The target was a DUF4248 domain-containing protein from the FCB group, possibly a single domain of it.

Target sequence: MEKHEFEIRAYYKTELALIYCPEMSQRGALRRFNKWLKKNPRLAYLLDESDFTPRQVQQIVDELGEPSTRL

Starting antibody Fv, with heavy (HC) and light (LC) chains each numbered sequentially: VH: QVQLQQSGAEVKKPGESLKISCKGSGYRFTDSFIGWVRQMPGKGLEWMGIIYPDDSDTRYSPSFQGQVTISADKSISTAYMQWSSLKASDTAMYYCARVISWDSDNDDDSEVLILSIWGQGTMVTVSS VL: DIQMTQSPSTLSASVGDRVTITCRASQSISDALAWYQQKPGKAPKLLIYQASILYSGVPSRFSGSESGTEFTLTISSLQPDDFATYYCQQNYSEPGTFGQGTKLEIK

In silico complex, binder last:
Amino acid sequence: MEKHEFEIRAYYKTELALIYCPEMSQRGALRRFNKWLKKNPRLAYLLDESDFTPRQVQQIVDELGEPSTRL
Amino acid sequence: QVQLQQSGAEVKKPGESLKISCKGSGYRFTDSFIGWVRQMPGKGLEWMGIIYPDDSDTRYSPSFQGQVTISADKSISTAYMQWSSLKASDTAMYYCARVISWDSDNDDDSEVLILSIWGQGTMVTVSS
Amino acid sequence: DIQMTQSPSTLSASVGDRVTITCRASQSISDALAWYQQKPGKAPKLLIYQASILYSGVPSRFSGSESGTEFTLTISSLQPDDFATYYCQQNYSEPGTFGQGTKLEIK
Repeated sequence: MEKHEFEIRAYYKTELALIYCPEMSQRGALRRFNKWLKKNPRLAYLLDESDFTPRQVQQIVDELGEPSTRL
Repeated sequence: QVQLQQSGAEVKKPGESLKISCKGSGYRFTDSFIGWVRQMPGKGLEWMGIIYPDDSDTRYSPSFQGQVTISADKSISTAYMQWSSLKASDTAMYYCARVISWDSDNDDDSEVLILSIWGQGTMVTVSS
Repeated sequence: DIQMTQSPSTLSASVGDRVTITCRASQSISDALAWYQQKPGKAPKLLIYQASILYSGVPSRFSGSESGTEFTLTISSLQPDDFATYYCQQNYSEPGTFGQGTKLEIK
């Protein structure tokens, strides 16, 4: 069985939110993810974005750590 | 880049129906609520309701429940507000806005809803 | 519904002034308070959310604070572009009620 490693690439916000919170609904994952963004001064500027560039994804991972959940 | 484009101004008579639109672009439309706000001429802002376009979960201010219908067609990234029978008191500017949401600090089951990006507004004039 | 009471209704000030606008909630709303700026004929723009957090692209002369159920918007050095109407909104419970607005006019 292959392990899925998290890839630094462009993501939609809801896509990334579900990767971080895989057991939640899309709406629930989004609310939780946005809470993390707004609480982190270095990430709060992303709160209104609907998708992220690879650079922005790298910034998110730098602050929040890599998602640990495999699918 | 995120934009909400609202339909053009409307001049109507009492009793007529109306459906105004709010088209989202520059983001995945199903990823956020759309909120609606009324501003009567010379007056302040009034929260009317919200819709989550992905599942059409729609909630209204008690003041507007039964007065309007909020809906969305996610296939064309568009939200709507609809009146079956307009009244002169419906004369107002109507804004749609993209909503940012997060879990409340006080209760994980509740959410904070912020109107971040606003459409340009649709003026609706209802007069005899 | 939670009532939001703004004061003053109208405020006259000069460029360079420090101005404050106050919004009081009828009950505790935690920090769930946003401020909006609206110029005539234009849609509102978000300035501040969570009582004190500056929205992206908003000049740093804008700030927000809270004490109990009282919330304050401050402009540290008024600029010509700041003459507008300002609204608070509680985001604690639906309906997300607005204050009645404060018109900031040139003196």

All structures and binding outcomes described here were computed, and none was measured.

Trial 1 combined HC D57G in CDR-H2 with HC D108E in CDR-H3 and was predicted to be neutral. Glycine gave up the salt bridge from HC D57 to target R27, while the longer glutamate lost the bridge to target R32 and only grazed R31. Neither bridge appeared essential, and the starting design remained the running best.

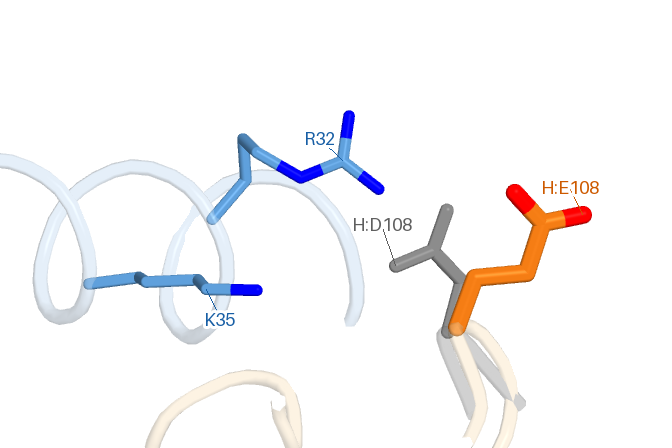
HC D108E near target R32 and K35, with the old side chain in gray, the new one in orange and target residues in blue. Dashes in these pictures mark polar contacts in a single prediction; a bond that most other predictions lack is treated as absent in the text.

In trial 2, HC D57E and HC S116T (CDR-H3) made predicted binding stronger. HC E57 preserved the salt bridge to target R27 with a longer side chain, whereas HC T116 only brushed target D48, to which the serine had hydrogen-bonded. These contacts did not explain the gain, and neither replacement was tested alone. Both entered the running best.

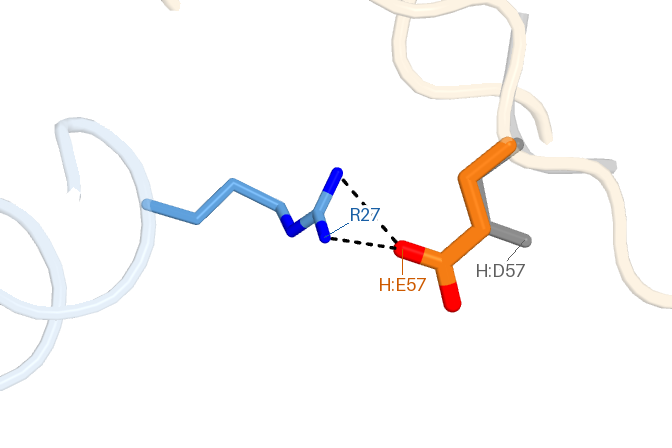
HC D57E beside target R27.

Trial 3 introduced HC S101Y and HC S104D in CDR-H3, and computed binding went down. The tyrosine kept the serine's backbone hydrogen bond to target N34, added one to the R27 backbone, and lay against R27, L30 and R31. HC 104 stayed marginal to target K35, and HC D108 lost its bridge to R32. The added contacts may have come at the cost of crowding the target helix. The pair was dropped.

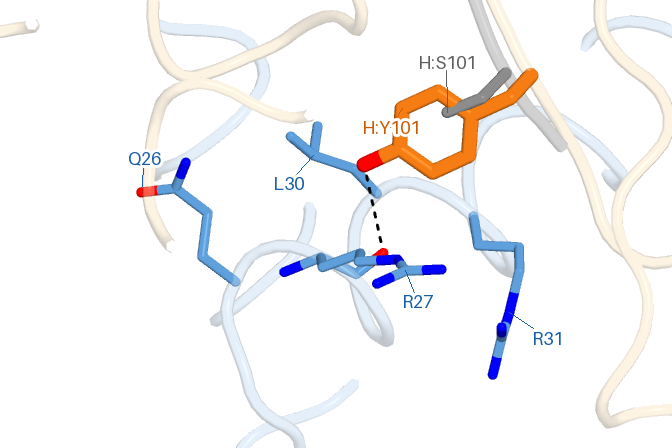
HC S101Y with target Q26, R27, L30 and R31.

With HC D54N (CDR-H2) and HC D105L (CDR-H3) in trial 4, predicted affinity was much lower, and no reliable complex was obtained. HC D54 had hardly reached target Q26, but HC D105 had formed salt bridges with K35 and K39. A leucine facing these lysines was the likelier cause, although both replacements removed a negative charge. Neither was kept.

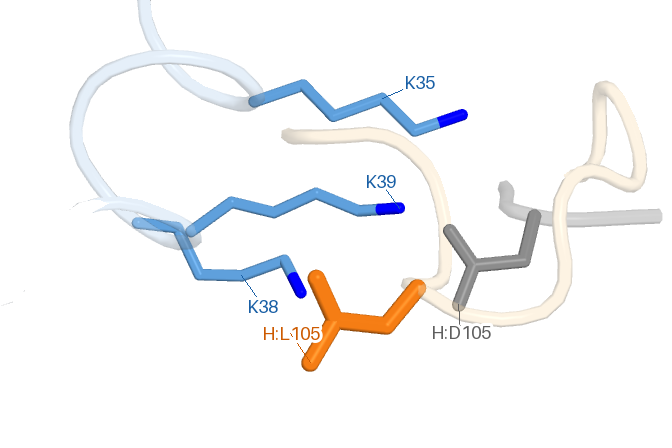
HC D105L laid onto the earlier design's pose, with target K35, K38 and K39.

HC D55N (CDR-H2) and HC I100F (CDR-H3), in trial 5, were together predicted to weaken binding. Asparagine gave up a salt bridge to target R27. The isoleucine had rested against target L47 and D48, whereas the phenylalanine met D48 and S50, and the bridge from HC R98 to D48 disappeared. Either the lost charge or a poorer fit of the ring could have been responsible, and the running best was unchanged.

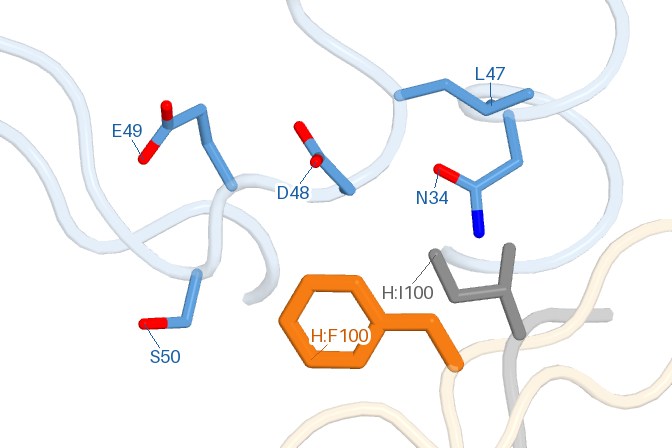
HC I100F with target N34, L47, D48, E49 and S50.

Trial 6 paired HC E111Q (CDR-H3) with LC Q50E (CDR-L2) and left computed binding about the same. HC 111 still lay against target R31 but lost its salt bridge, while LC 50 exchanged a hydrogen bond to target K38 for a salt bridge. The changes may have offset each other, or each may have mattered little. They were not retained.

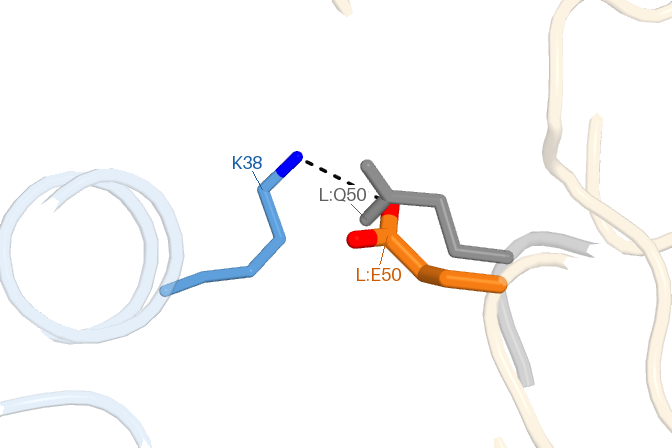
LC Q50E beside target K38.

In trial 7, HC Y27L (CDR-H1) and HC R98E (CDR-H3) were predicted to be strongly deleterious, and the antibody could not be placed with confidence. HC Y27 had only skimmed target S50, but HC R98 had engaged target D48 through a salt bridge and a hydrogen bond to its backbone. Repulsion between the new glutamate and the acidic D48 and E49 was a plausible cause, though not an isolated one. Both replacements were discarded.

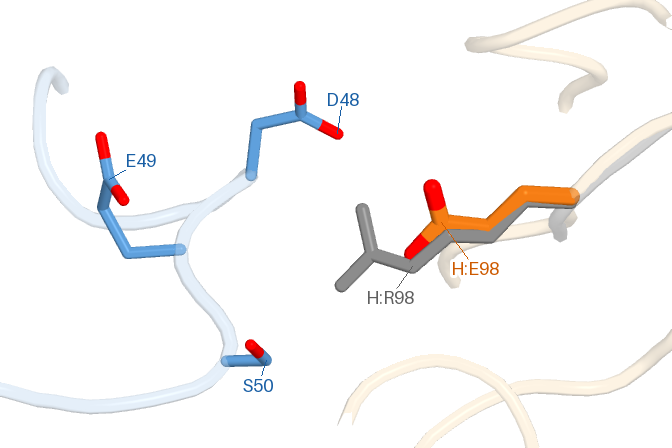
HC R98E laid onto the earlier design's pose, with target D48, E49 and S50.

Trial 8 tested HC S101Y alone, and predicted binding was weaker. The ring again leaned on target R27 and R31 and hydrogen-bonded to the R27 backbone, and HC D108 again lost its bridge to R32. The tyrosine was therefore enough to account for the decline in trial 3, and the serine stayed.

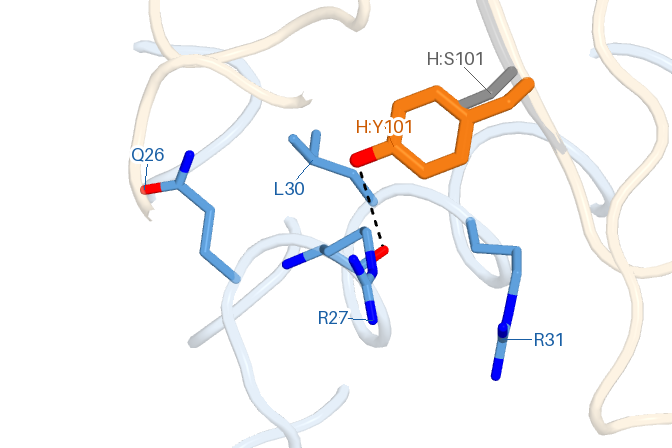
HC S101Y with target Q26, R27, L30 and R31.

Predicted affinity was essentially unchanged by HC D108E and the framework replacement LC Y49P in trial 9. This time the glutamate held the salt bridge to target R32. Proline lost the tyrosine's contact with target L47, and HC R98 lost its bridge to D48, but HC D105 and LC I53 gained contacts with K38, perhaps in compensation. The running best stood.

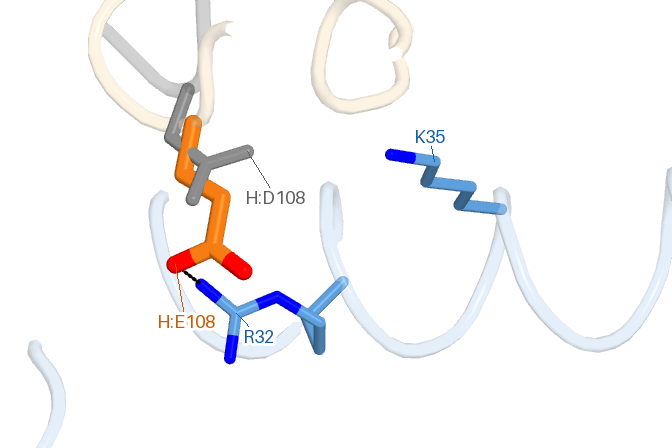
HC D108E with target R32 and K35.

HC S104D alone, in trial 10, was predicted to be neutral. The position went from a glancing contact with target K35 to a backbone hydrogen bond, but the new carboxylate formed no salt bridge. HC D105 switched from K35 to K38, and HC E111 lost its bridge to R31. The replacement was not adopted here.

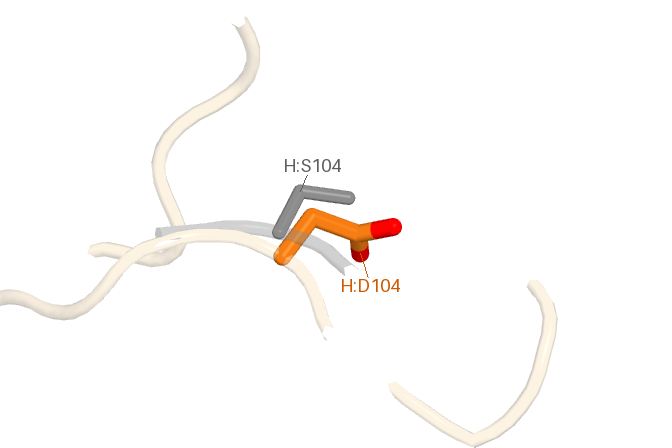
Close-up of HC S104D, with no target residue near enough to be drawn.

Trial 11 made the adjacent CDR-H3 replacements HC S101Q and HC W102D, and computed binding went down sharply, with no dependable binding mode. The tryptophan had covered target N34, K35, K38 and L47, and the serine backbone had bonded to N34. Despite the nearby lysines, a small charged aspartate probably could not substitute for that broad surface, and the larger glutamine may have added crowding. Neither was carried forward.

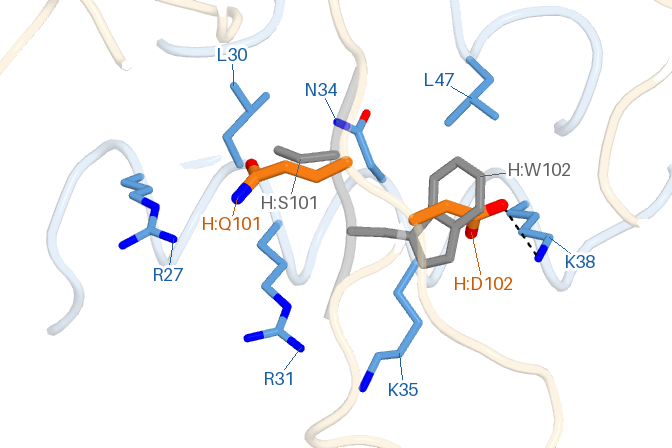
HC W102D and HC S101Q with target R27, L30, R31, N34, K35, K38 and L47.

In trial 12, HC R28K (CDR-H1) and HC Y52Q (CDR-H2) made predicted affinity far lower and left the arrangement of the complex uncertain. HC R28 had lain against target Y12 and hydrogen-bonded to T14, while HC Y52 had hydrogen-bonded to Q26 and rested against R27. Both replacements removed a flat group able to combine packing with hydrogen bonding, and their effects could not be separated. The pair was rejected.

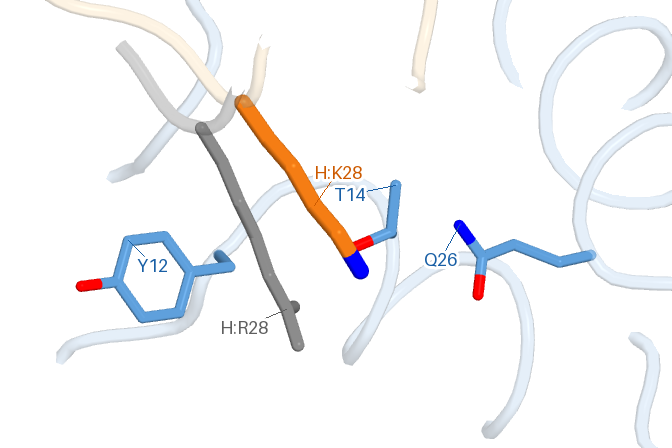
HC R28K with target Y12, T14 and Q26.

Trial 13, HC W102Y alone, was predicted to strengthen binding. The smaller ring kept target N34 and K38 but released K35 and L47. Around it, HC S101 settled against R31, HC D105 moved from K35 to K38, and HC D109 replaced HC D108 as a partner of R32. Tyrosine may have let the loop seat better while preserving an aromatic surface. This variant became the running best.

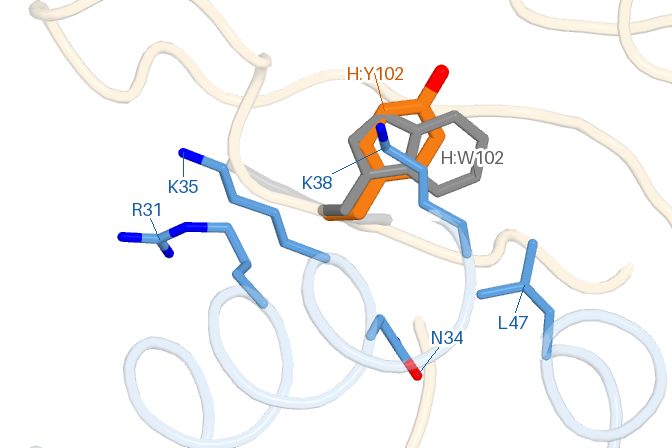
HC W102Y with target R31, N34, K35, K38 and L47.

Computed binding went up with HC I117G, at the end of CDR-H3, in trial 14. The isoleucine had by then been only in slight contact with target D48, and the glycine made no lasting contact. The contacts offered no explanation, although extra backbone freedom at the loop's base was a possibility. The replacement joined the running best.

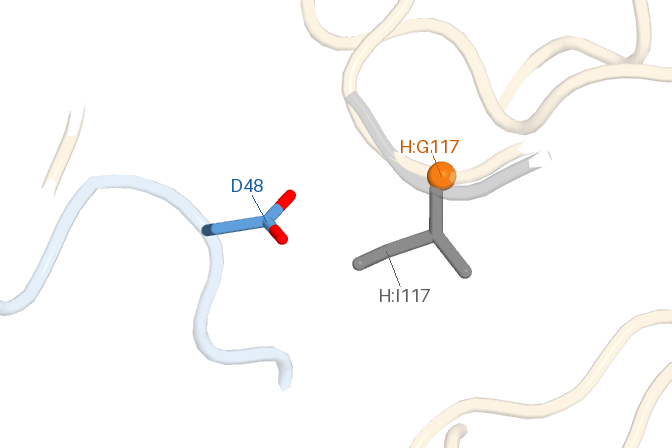
HC I117G near target D48.

Trial 15 combined HC D103Y and HC T116H, both in CDR-H3, and predicted binding was much weaker, with no trustworthy model of the complex. HC D103 had sat among target R31, R32 and K35, forming salt bridges to the arginines and a backbone-to-backbone hydrogen bond with R31. HC T116 had by this stage gained a hydrogen bond to target D48. Losing the charge in that basic cluster seemed the likelier cause, but the bulkier histidine could also have contributed. Neither was kept.

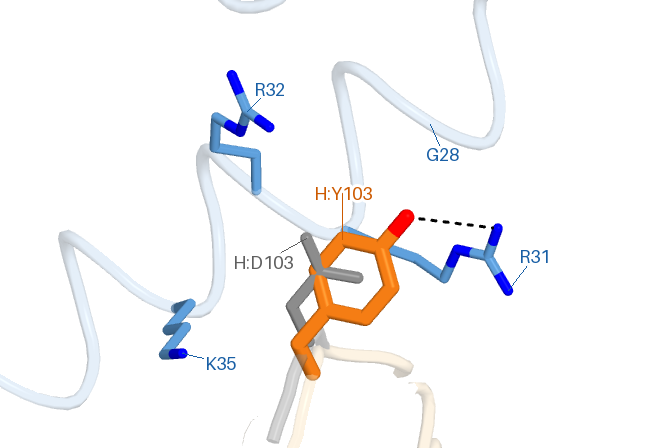
HC D103Y with target G28, R31, R32 and K35.

HC S101Y, applied to the updated running best in trial 16, was predicted to be strongly deleterious. The tyrosine again contacted target R27, L30 and R31, but HC D103 now lost its backbone hydrogen bond to R31 and its salt bridge to R32. This suggested that the bulky ring displaced the neighbouring loop from the helix. Serine was retained.

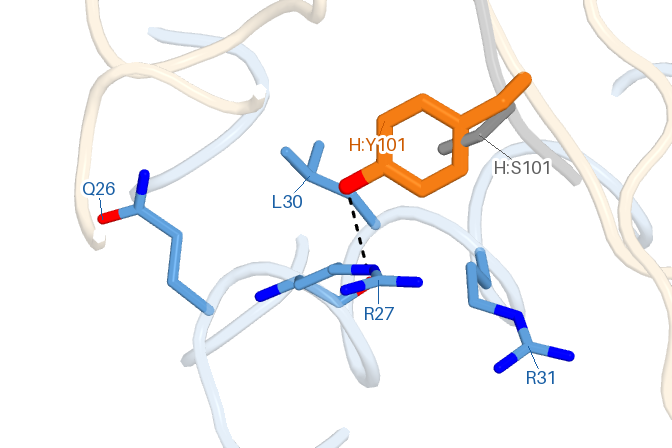
HC S101Y with target Q26, R27, L30 and R31.

In trial 17, HC S104N and HC N106R in CDR-H3 made little difference to predicted affinity. HC 104 lost the backbone hydrogen bond to target K35 that the serine had by then acquired, HC D105 gained contact with K39, and HC 106 engaged the target neither before nor after. The added positive charge was presumably tolerated because it stayed clear of the basic surface. The running best did not change.

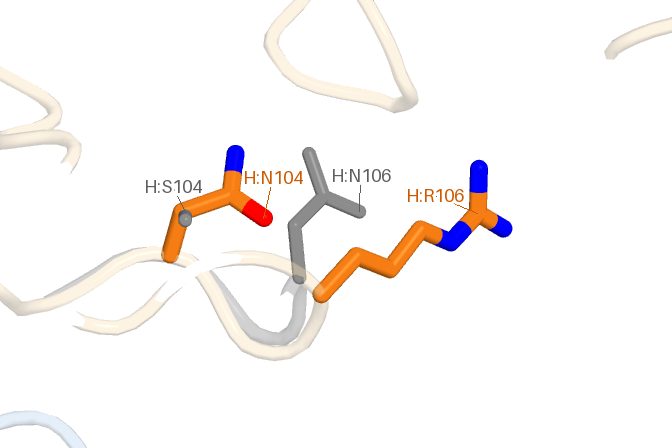
Close-up of HC S104N and HC N106R, with no target residue near enough to be drawn.

Trial 18 paired HC S104D with LC A32N (CDR-L1) and was predicted to be beneficial. HC 104 kept its backbone hydrogen bond to target K35, and LC 32 had no persistent target contact in either form. Nearby, HC D105 gained a backbone hydrogen bond to K35, and HC D108 regained its bridge to R32, suggesting an indirect effect on the loop. HC S104D had been neutral on an earlier background, so the gain could not be assigned to either replacement. Both were kept.

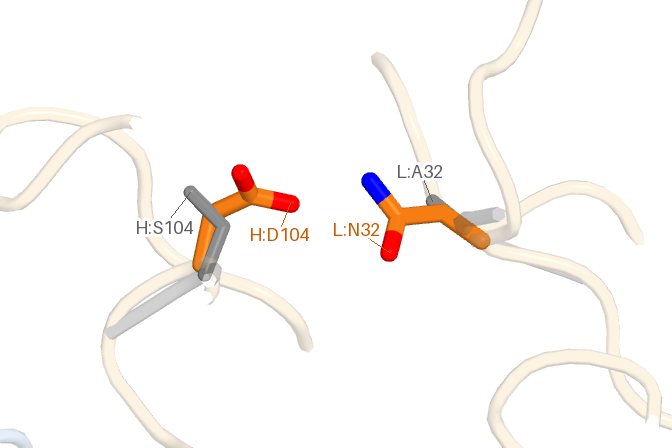
Close-up of HC S104D and LC A32N, with no target residue near enough to be drawn.

The best design overall carried HC D57E, W102Y, S104D, S116T and I117G, together with LC A32N. Its interface was modelled with confidence, and its predicted binding was far stronger than that of the starting design.

Final sequence: VH: QVQLQQSGAEVKKPGESLKISCKGSGYRFTDSFIGWVRQMPGKGLEWMGIIYPDDSETRYSPSFQGQVTISADKSISTAYMQWSSLKASDTAMYYCARVISYDDDNDDDSEVLILTGWGQGTMVTVSS VL: DIQMTQSPSTLSASVGDRVTITCRASQSISDNLAWYQQKPGKAPKLLIYQASILYSGVPSRFSGSESGTEFTLTISSLQPDDFATYYCQQNYSEPGTFGQGTKLEIK

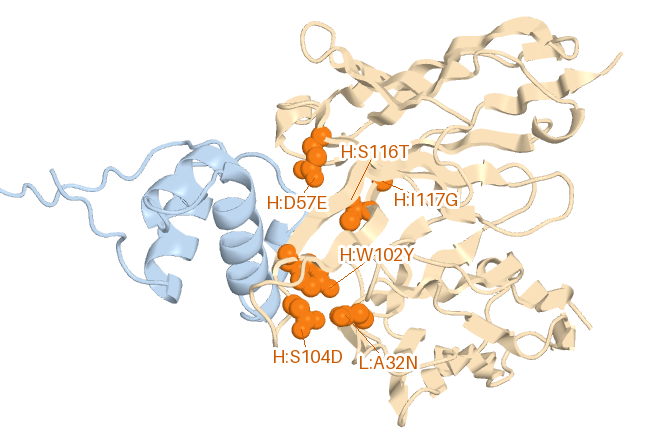
The whole final complex, with the target in pale blue, the binder in pale orange and side chains differing from the start as orange spheres.

Overall, the predictions favored an acidic CDR-H3 laid along the target's basic helix, with HC D103 at R31 and R32, HC D105 at K38 and HC D108 at R32 and K35. Beside these, they favored a small serine at HC 101 and an aromatic residue at HC 102, preferably tyrosine, against target N34 and K38. Target R27 was met by HC F33 and Y52 and by carboxylates at HC 55 and 57, while HC R28 and D31 held the Y12 and T14 region. Target D48 took the opposite charge from HC R98, with hydrogen bonds from HC T116 and LC Y55 and with HC I100 covering it and L47. Glycine was preferred to isoleucine at HC 117.

The clearest change to avoid was tyrosine at HC 101, which lowered predicted affinity every time despite adding contacts. The predictions also disfavored removing the charge at HC 103 or 105, reversing it at HC 98, losing the ring at HC 102, and replacing HC R28 and Y52 or HC D55 and I100, although all of that evidence came from paired replacements. The salt bridges at HC 57, 108 and 111 appeared more forgiving.